# Shaping a minibinder against a dehydratase

The binder covers a surface of 3-hydroxydecanoyl-[acyl-carrier-protein] dehydratase made of an exposed strand edge, a neighboring hydrophobic patch and a rim of charged loops. This 66-residue minibinder pairs its second strand with that edge and lays two helices alongside it.

Target sequence: MVDKRESYTKEDLLASGRGELFGAKGPQLPAPNMLMMDRVVKMTETGGNFDKGYVEAELDINPDLWFFGCHFIGDPVMPGCLGLDAMWQLVGFYLGWLGGEGKGRALGVGEVKFTGQVLPTAKKVTYRIHFKRIVNRRLIMGLADGEVLVDGRLIYTASDLKVGLFQDTSAF

Starting binder: GREFDPEMTAEVEEDENGDLTVTLRELTNVTEEDLLDDPRGLVYADLFHQIFHEAAGKVDEIFANR

Structure prediction before any mutation:
């Protein structure tokens, strides 16, 4: 049912946003504007810092990206929260890739360290997600550490990113 | 049954190098079982989003004023 490929194009990620990649019951990425990556370049069930799963994804940077036009006028910078959201997007995407069903919600993070910014002059952001644990009980929940790099330089680290897939969000 | 009324804060700290750290501090005991329960997990997720989005905004402001 799930097409477990090791990489995904922008077109594939937009299909996830429409509910067309992992089936009608799978999680969806936000799209189009809130989708924070252009491609997934690596997805594996092993590897990463804990040898329990790894995702690597990329966002191409150019001055025309929507957030540079409004955040902030005359002082463009990628909002830190979008880089964080990208990491939760990828944890949720991975859960769907494993066959998980439900709607993704970020459930937390331990510590996030910010050591740099993404400016319009950058070329590429890279996200690295190192999975630590998958809980598959009444709900599916993923736990991972994350890294954000701009042009090869580490700018964010996050510990214990949590995302859960929820079955019934309509009543909430 | 036990009421589920989670409380948390997010703390922003700056070190000597100007690097910023955001740490989530749970003020109430929240268990994995709470998070795996549909209604409780969704309540927690909504609160977490609100709290952490506010903290990330502070980080952006600090960098912008440098």
């Amino acid at each position: 049912m799930v097409d477990k490929r090791e990489s995904y194009t922008k077109e594939d990620l937009l299909a996830s946003g429409r509910g067309e990649l992992f089936g009608a019951k799978g999680p969806q990425l936000p799209a189009p504007n809130m989708l924070m990556m252009d491609r997934v370049v690596k997805m594996t069930e092993t590897g990463g810092n804990f040898d329990k799963g790894y995702v690597e994804a990329e966002l191409d940077i150019n001055p025309d990206l929507w957030f540079f036009g409004c955040h902030f006028i005359g002082d463009p910078v990628m909002p830190g929260c979008l880089g964080l959201d990208a990491m939760w997007q990828l944890v949720g995407f991975y859960l769907g890739w494993l066959g998980g069903e439900g709607k993704g919600r970020a459930l937390g993070v331990g510590e996030v360290k910010f050591t740099g910014q993404v400016l319009p002059t950058a070329k590429k952001v890279t996200y690295r997600i190192h999975f630590k644990r998958i809980v598959n009980r009444r709900l599916i929940m993923g736990l991972a550490d994350g890294e954000v790099l701009v042009d090869g330089r580490l700018i964010y680290t996050a510990s214990d990113l949590k995302v859960g897939l929820f079955q019934d969000t309509s009543a909430f | 049954g036990r009421e589920f009324d989670p409380e948390m804060t997010a703390e922003v700290e700056e070190d000597e190098n100007g690097d910023l750290t955001v740490t989530l501090r749970e003020l109430t005991n929240v268990t994995e079982e709470d998070l795996l329960d549909d209604p409780r997990g969704l309540v927690y997720a909504d609160l977490f989003h609100q709290i952490f989005h506010e903290a990330a905004g502070k980080v952006d402001e600090i960098f912008a004023n440098r």

Nothing here is measured; every structure and outcome is a prediction. Swaps always name binder residues, and each candidate is built on, and compared with, the best version so far, called the working design.

## 1. Ala64Arg

Q: Ala64, near the end of the binder's second helix, only grazes target Phe72 and Asp75. What does Ala64Arg do?

A: The swap is computed to be favorable and enters the working design. Arg64 lies against Phe72 and forms a salt bridge with Asp75, suggesting that a long, positive side chain reaches partners that alanine cannot engage.

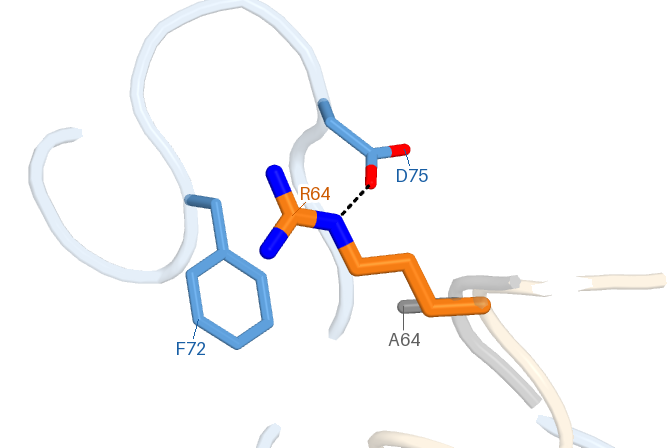
Ala64Arg beside target Phe72 and Asp75, with the old side chain gray, the new one orange and target residues blue. Only one of the repeated predictions is pictured each time, with dashes for its possible hydrogen bonds; the description keeps to bonds found in a majority of the models.

## 2. Leu24Val, Leu35Glu, Asp38Phe, Arg64Lys

Q: Binder Leu24 brushes target Val109 and Gly110, and Leu35 rests on target Leu107. Asp38 touches target Leu139 and hydrogen-bonds to the backbone of Gln167 and Asp168, while Arg64 holds target Phe72 and Asp75. How do Leu24Val, Leu35Glu, Asp38Phe and Arg64Lys fare together?

A: They are computed to be strongly unfavorable, and no reliable bound arrangement emerges. Charging a hydrophobic contact and removing hydrogen-bonding groups could both contribute.

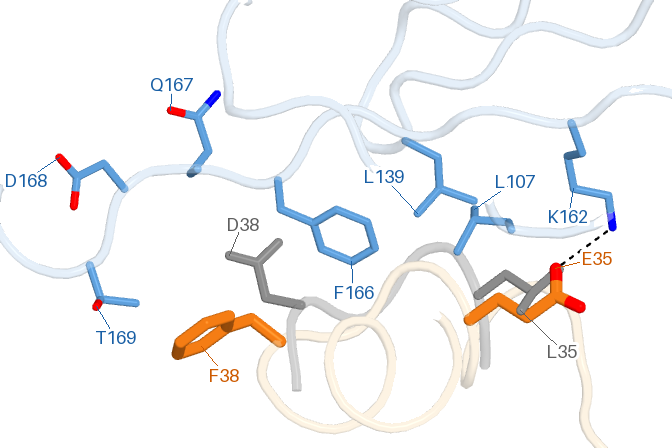
Asp38Phe and Leu35Glu with target Leu107, Leu139, Gln167 and Asp168.

## 3. Leu24Pro

Q: Leu24, on the binder's pairing strand, has only light contact with target Val109 and Gly110. What happens with Leu24Pro alone?

A: The computed effect is strongly unfavorable, leaving the binder's placement uncertain. Proline restricts the backbone and lacks an amide hydrogen, which may disturb strand pairing in this particular sequence.

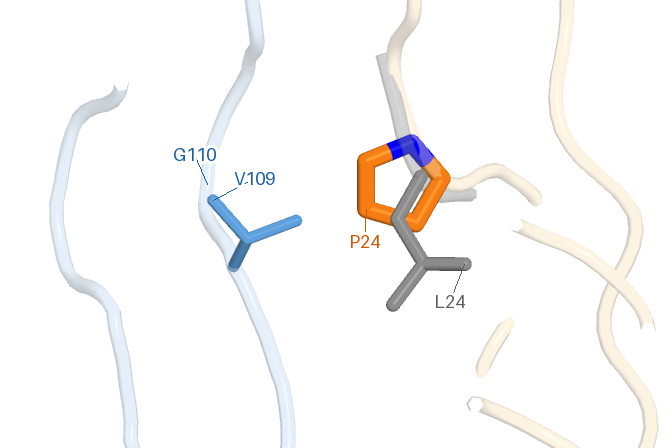
Leu24Pro beside target Val109 and Gly110.

## 4. Leu24Lys, Asp37Glu, Asp38Glu, Pro39Phe

Q: Binder Leu24 skims the target strand, and loop residue Asp37 skims target Arg138, Leu139 and Phe166. Asp38 bonds to the target backbone, and Pro39 meets target Phe172. What follows from Leu24Lys, Asp37Glu, Asp38Glu and Pro39Phe?

A: This candidate is computed to be strongly unfavorable and yields no trustworthy complex. The start of the second helix may be disrupted, though no swap can be singled out.

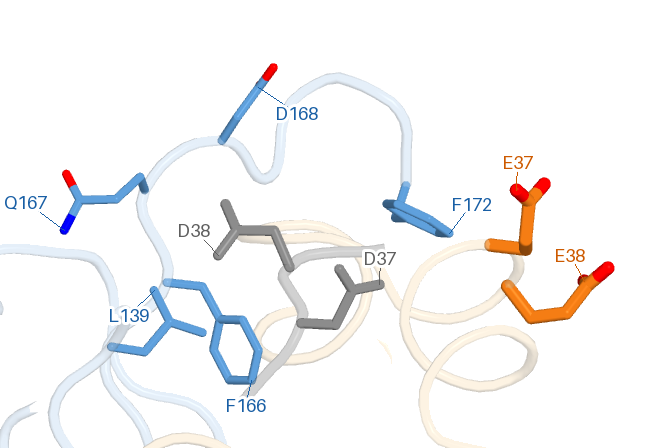
Asp38Glu and Asp37Glu, overlaid on the earlier pose, near target Leu139, Phe166 and Asp168.

## 5. Asp19Arg, Thr21Ser

Q: On the binder's pairing strand, Asp19 forms a salt bridge with target Lys113 and touches Thr115, while Thr21 contacts target Glu111. What do Asp19Arg and Thr21Ser change?

A: The pair is computed to be strongly unfavorable. Arg19 has no lasting partner, and Ser21 only brushes target Lys113 through Thr115. The strand slips by two residues, so binder Val22 replaces Leu20 in pairing with target Phe114. Repulsion between Arg19 and Lys113 may encourage the slip.

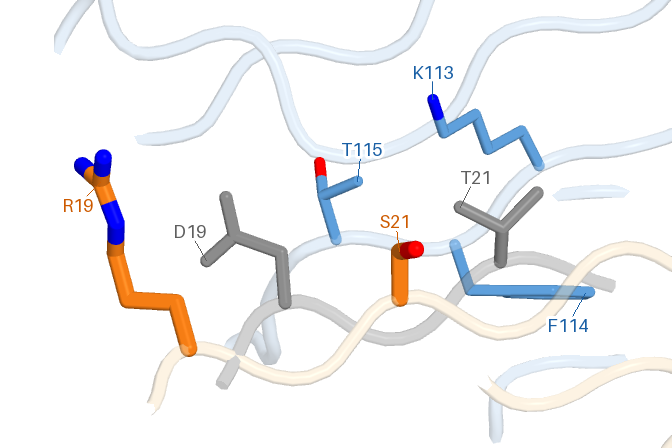
Thr21Ser and Asp19Arg near target Lys113, Phe114 and Thr115, with the old binder overlaid on the new pose.

## 6. Leu24Tyr, Glu33Arg, Val43Thr, Phe52Ile

Q: Binder Leu24 grazes target Val109, and Glu33 forms salt bridges with target Arg137 and Arg138. Val43 meets target Phe172, and Phe52 sits against target Leu84, Trp88 and Val109. How do Leu24Tyr, Glu33Arg, Val43Thr and Phe52Ile compare?

A: Together they are computed to be strongly unfavorable. Tyr24 contacts Val109 and pairs with the backbone of target Gly110, but Arg33 and Thr43 disengage and Ile52 loses Leu84. A positive charge facing two arginines is one plausible cost.

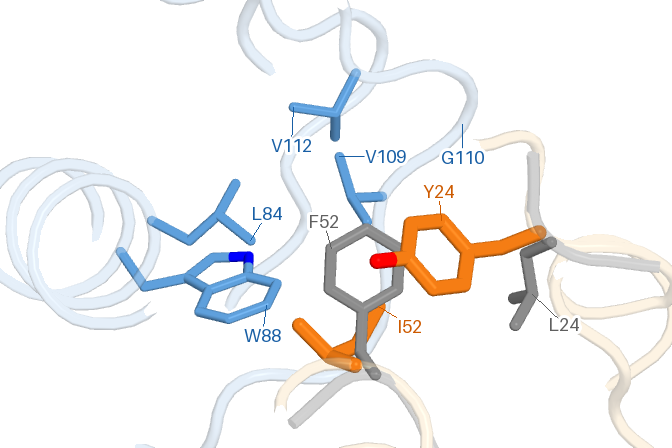
Phe52Ile and Leu24Tyr with target Leu84, Trp88, Val109 and Gly110.

## 7. Thr21Asp, Leu24Tyr

Q: Binder Thr21 leans on target Glu111, and Leu24 lightly meets target Val109 and Gly110. What comes of Thr21Asp with Leu24Tyr?

A: The result is computed to be strongly unfavorable, without a dependable pose. Asp21 may repel Glu111, but the tyrosine's share is unknown.

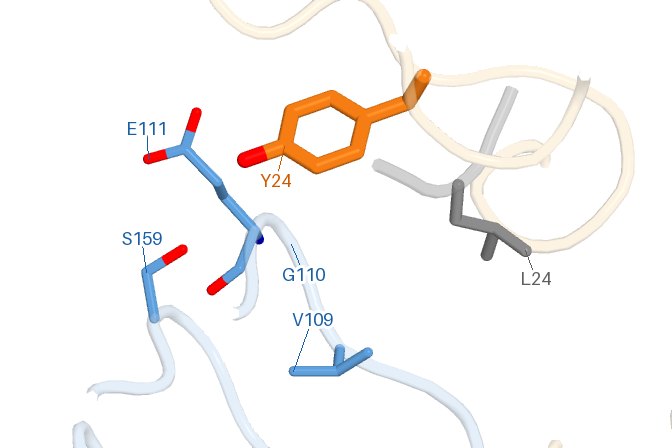
Leu24Tyr, overlaid on the earlier pose, near target Val109, Gly110 and Glu111.

## 8. Leu35Glu

Q: Leu35, in the binder's first helix, rests against target Leu107. What does Leu35Glu do by itself?

A: It is computed to be strongly unfavorable, and the binder finds no convincing position. Pressing a carboxylate against leucine probably sheds water without compensation. This swap alone could account for the outcome of candidate 2.

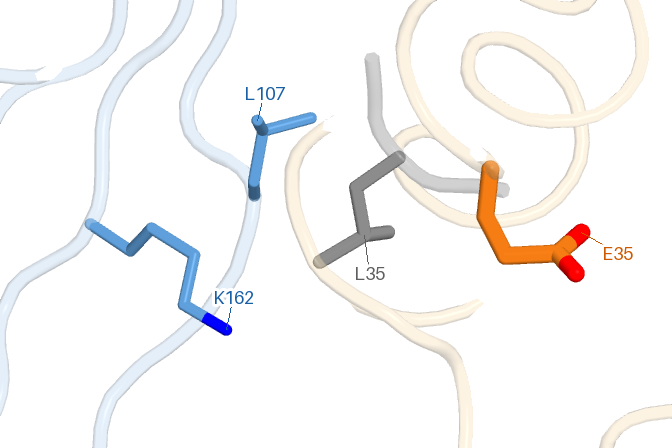
Leu35Glu near target Leu107 and Lys162.

## 9. Asp19Glu, Glu33Tyr, Asp38Tyr, Val59Ile

Q: Binder Asp19 pairs with target Lys113, Glu33 with target Arg137 and Arg138, and Asp38 with the target backbone. Val59 touches target Phe114. What is the effect of Asp19Glu, Glu33Tyr, Asp38Tyr and Val59Ile?

A: The set is computed to be strongly unfavorable. Every swap adds bulk, so crowding is possible, but there is no reliable structure to show the cause.

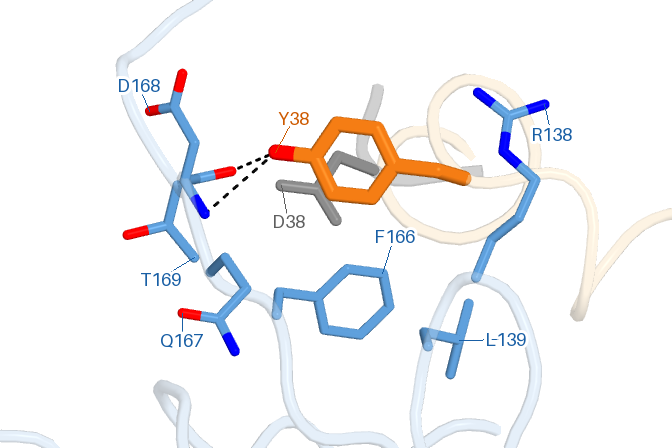
Asp38Tyr among target Leu139, Phe166, Gln167 and Asp168.

## 10. Leu24Pro, Glu33Asp, Asp38Pro, Gly57Asp

Q: Binder Leu24 grazes target Val109, Glu33 bridges to both target arginines, and Asp38 bonds to target Gln167 and Asp168. Gly57 has no regular target partner. Where do Leu24Pro, Glu33Asp, Asp38Pro and Gly57Asp lead?

A: The combination is computed to be favorable, and all four join the working design. Pro24 rests on Val109, Asp33 keeps the bridge to target Arg137, and Pro38 meets target Phe166. Asp57 stays unengaged. Proline often suits the start of a helix, which may help at 38. Since Leu24Pro alone is strongly unfavorable, its effect appears to depend on the accompanying swaps.

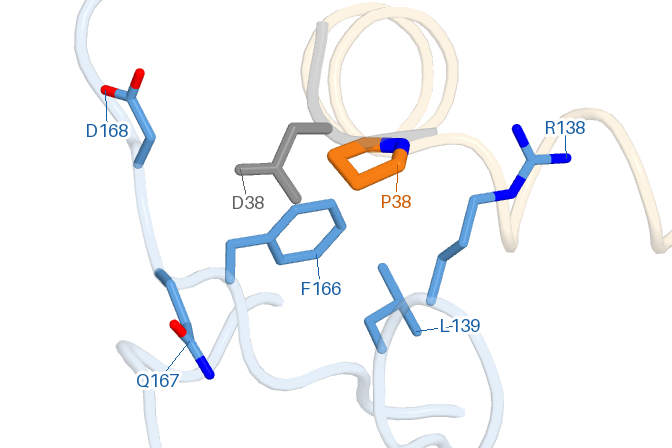
Asp38Pro near target Arg138, Leu139 and Phe166.

## 11. Thr21Ser, Leu35Arg, Leu42Val, Phe48Pro

Q: Binder Thr21 touches target Glu111, Leu35 touches target Leu107, and Leu42 touches target Phe166 and Thr169. Phe48 nestles among target Trp88, Ala106, Gly108 and Val109. What about Thr21Ser, Leu35Arg, Leu42Val and Phe48Pro?

A: These are computed to be strongly unfavorable, with no credible placement. Among several possible causes, Pro48 removes a well-surrounded ring and may kink the helix.

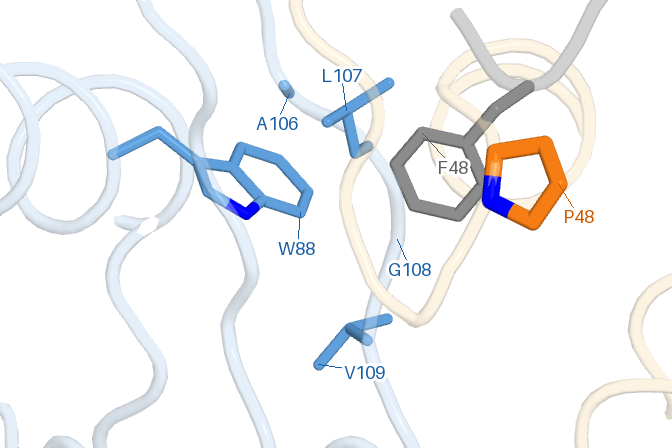
Phe48Pro, overlaid on the earlier pose, with target Trp88 and Ala106 through Val109.

## 12. Asp15Ser, Thr23Val

Q: On the binder's strands, Asp15 just reaches target Lys113, and Thr23 skims target Gly110 and Glu111. How do Asp15Ser and Thr23Val fare?

A: They are computed to be roughly neutral and are not kept. Ser15 loses contact while Val23 settles against Glu111, perhaps trading one minor interaction for another.

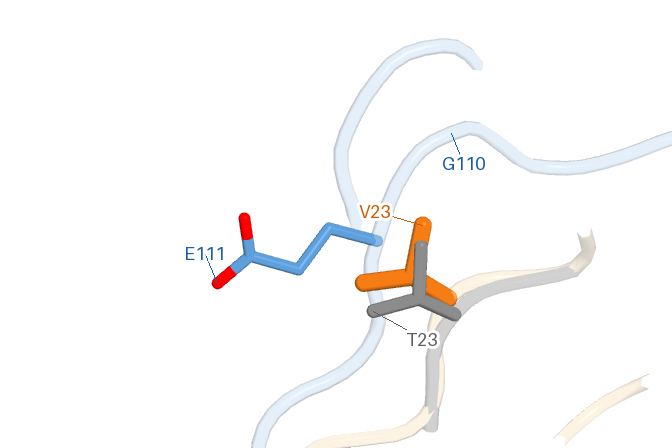
Thr23Val beside target Gly110 and Glu111.

## 13. Phe48Tyr, Ala56Ser

Q: Binder Phe48 occupies the patch around target Trp88, and Ala56 sits against target Cys81. What happens when Phe48Tyr and Ala56Ser each add a hydroxyl?

A: The computed outcome is strongly unfavorable. Tyr48 and Ser56 hydrogen-bond to the target backbone at Val109 and Cys81, respectively, but Tyr48 loses target Ala106 and binder Phe52 loses Trp88. The new bonds may not repay the cost of burying polar groups and shifting the packing.

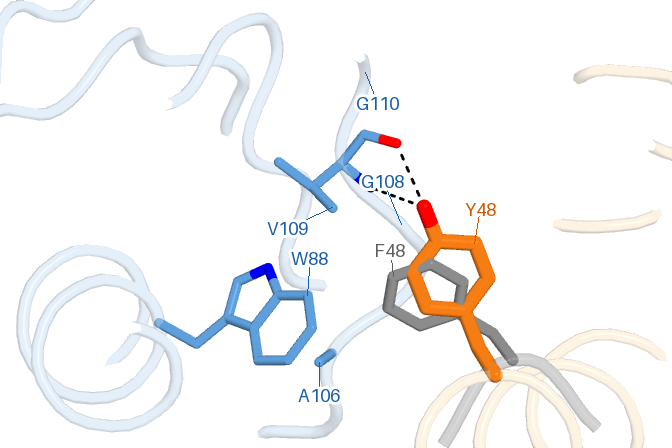
Phe48Tyr with target Trp88, Ala106, Gly108 and Val109.

## 14. Leu36Met, Phe52Met

Q: Binder Leu36 contacts target Val135, Leu139 and Met141, while Phe52 contacts target Leu84, Trp88, Val109 and Val112. What do Leu36Met and Phe52Met bring?

A: They are computed to be favorable and pass into the working design. Met36 touches target Arg138, Leu139 and Met141, and Met52 keeps Leu84, Trp88 and Val109. Binder Ala45, Phe48 and His49 gain contacts with target Arg105, Leu107 and Asp85, respectively, although binder Glu32 and Asp33 lose salt bridges. Flexible methionines may let the second helix seat better, but neither is tested alone.

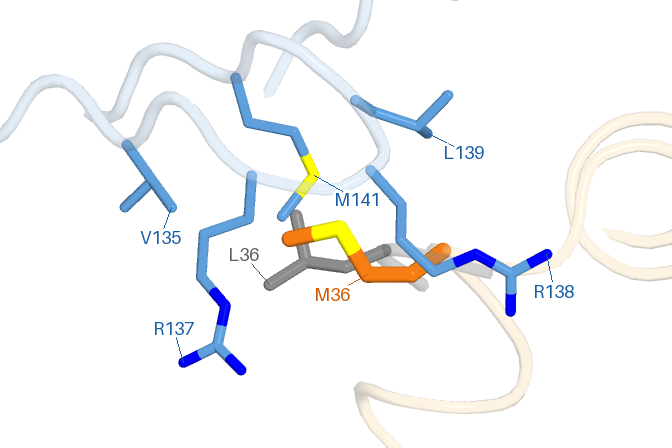
Leu36Met among target Val135, Arg138, Leu139 and Met141.

## 15. Met36Leu, Arg64Trp

Q: Binder Met36 lies against target Arg138, Leu139 and Met141, and Arg64 engages target Phe72 and Asp75. What results from Met36Leu with Arg64Trp?

A: This candidate is computed to be unfavorable. Leu36 misses Met141, and Trp64 hydrogen-bonds to Asp75 but gives up the salt bridge and Phe72. Either loss could matter.

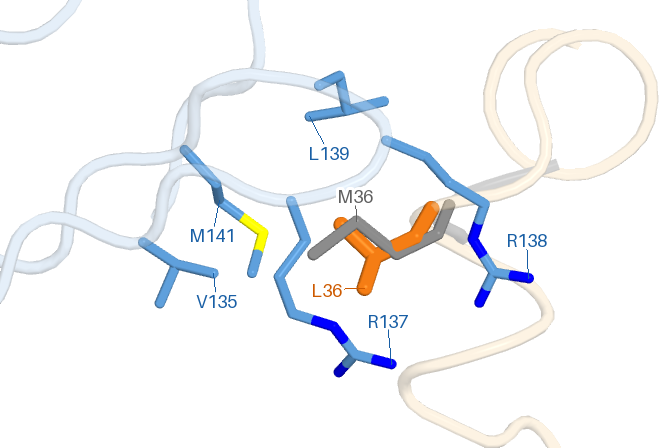
Met36Leu near target Arg138, Leu139 and Met141.

## 16. Phe48Val, Ala56Gly

Q: Binder Phe48 spans target Trp88 and Ala106 through Val109, while Ala56 meets target Gly80 and Cys81. What do the smaller residues of Phe48Val and Ala56Gly do?

A: Shrinking both is computed to be strongly unfavorable. Val48 loses Ala106 and Val109, and Gly56 no longer holds contact. Poorer filling and lower helix propensity probably outweigh the salt bridges regained by binder Glu32 and Asp33.

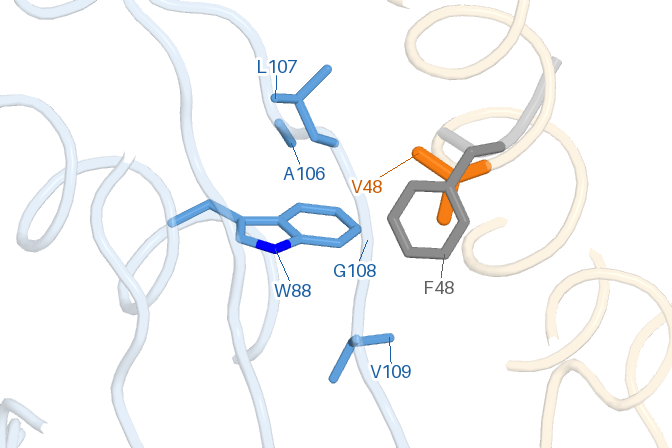
Phe48Val with target Trp88 and Ala106 through Val109.

## What the target asks of a binder

The best design overall is candidate 14, computed to be strongly favorable relative to the start. It carries Leu24Pro, Glu33Asp, Leu36Met, Asp38Pro, Phe52Met, Gly57Asp and Ala64Arg.

Final binder: GREFDPEMTAEVEEDENGDLTVTPRELTNVTEDDLMDPPRGLVYADLFHQIMHEAADKVDEIFRNR

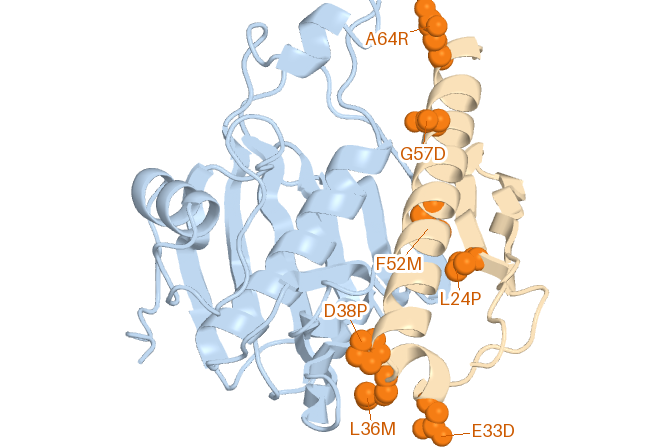
The final complex, with the target pale blue, the binder pale orange and side chains that differ from the start as orange spheres.

The predictions favor a binder strand whose Leu20 and Val22 backbones pair with target Phe114 and Val112, with acidic Asp19 facing target Lys113. In the helices they favor hydrophobic side chains: Leu35 by target Leu107, Phe48 and Met52 on target Trp88, Met36 and Pro38 by target Leu139 and Phe166, and small Ala56 against target Cys81. Several of these preferences rest only on combined swaps.

Binder Val59 and Phe63 cover target Phe114 in the model, while His49 and His53 hydrogen-bond to target Asp85, and Asp60 to target His71 and Gly80. A long, positive side chain at 64, specifically arginine facing target Asp75, is favored on its own.

The predictions disfavor glutamate at 35, as well as combinations that bring like charges together, shrink or hydroxylate positions 48 and 56, or put an aromatic ring at 38. Proline at 24 is favored only together with its companion swaps.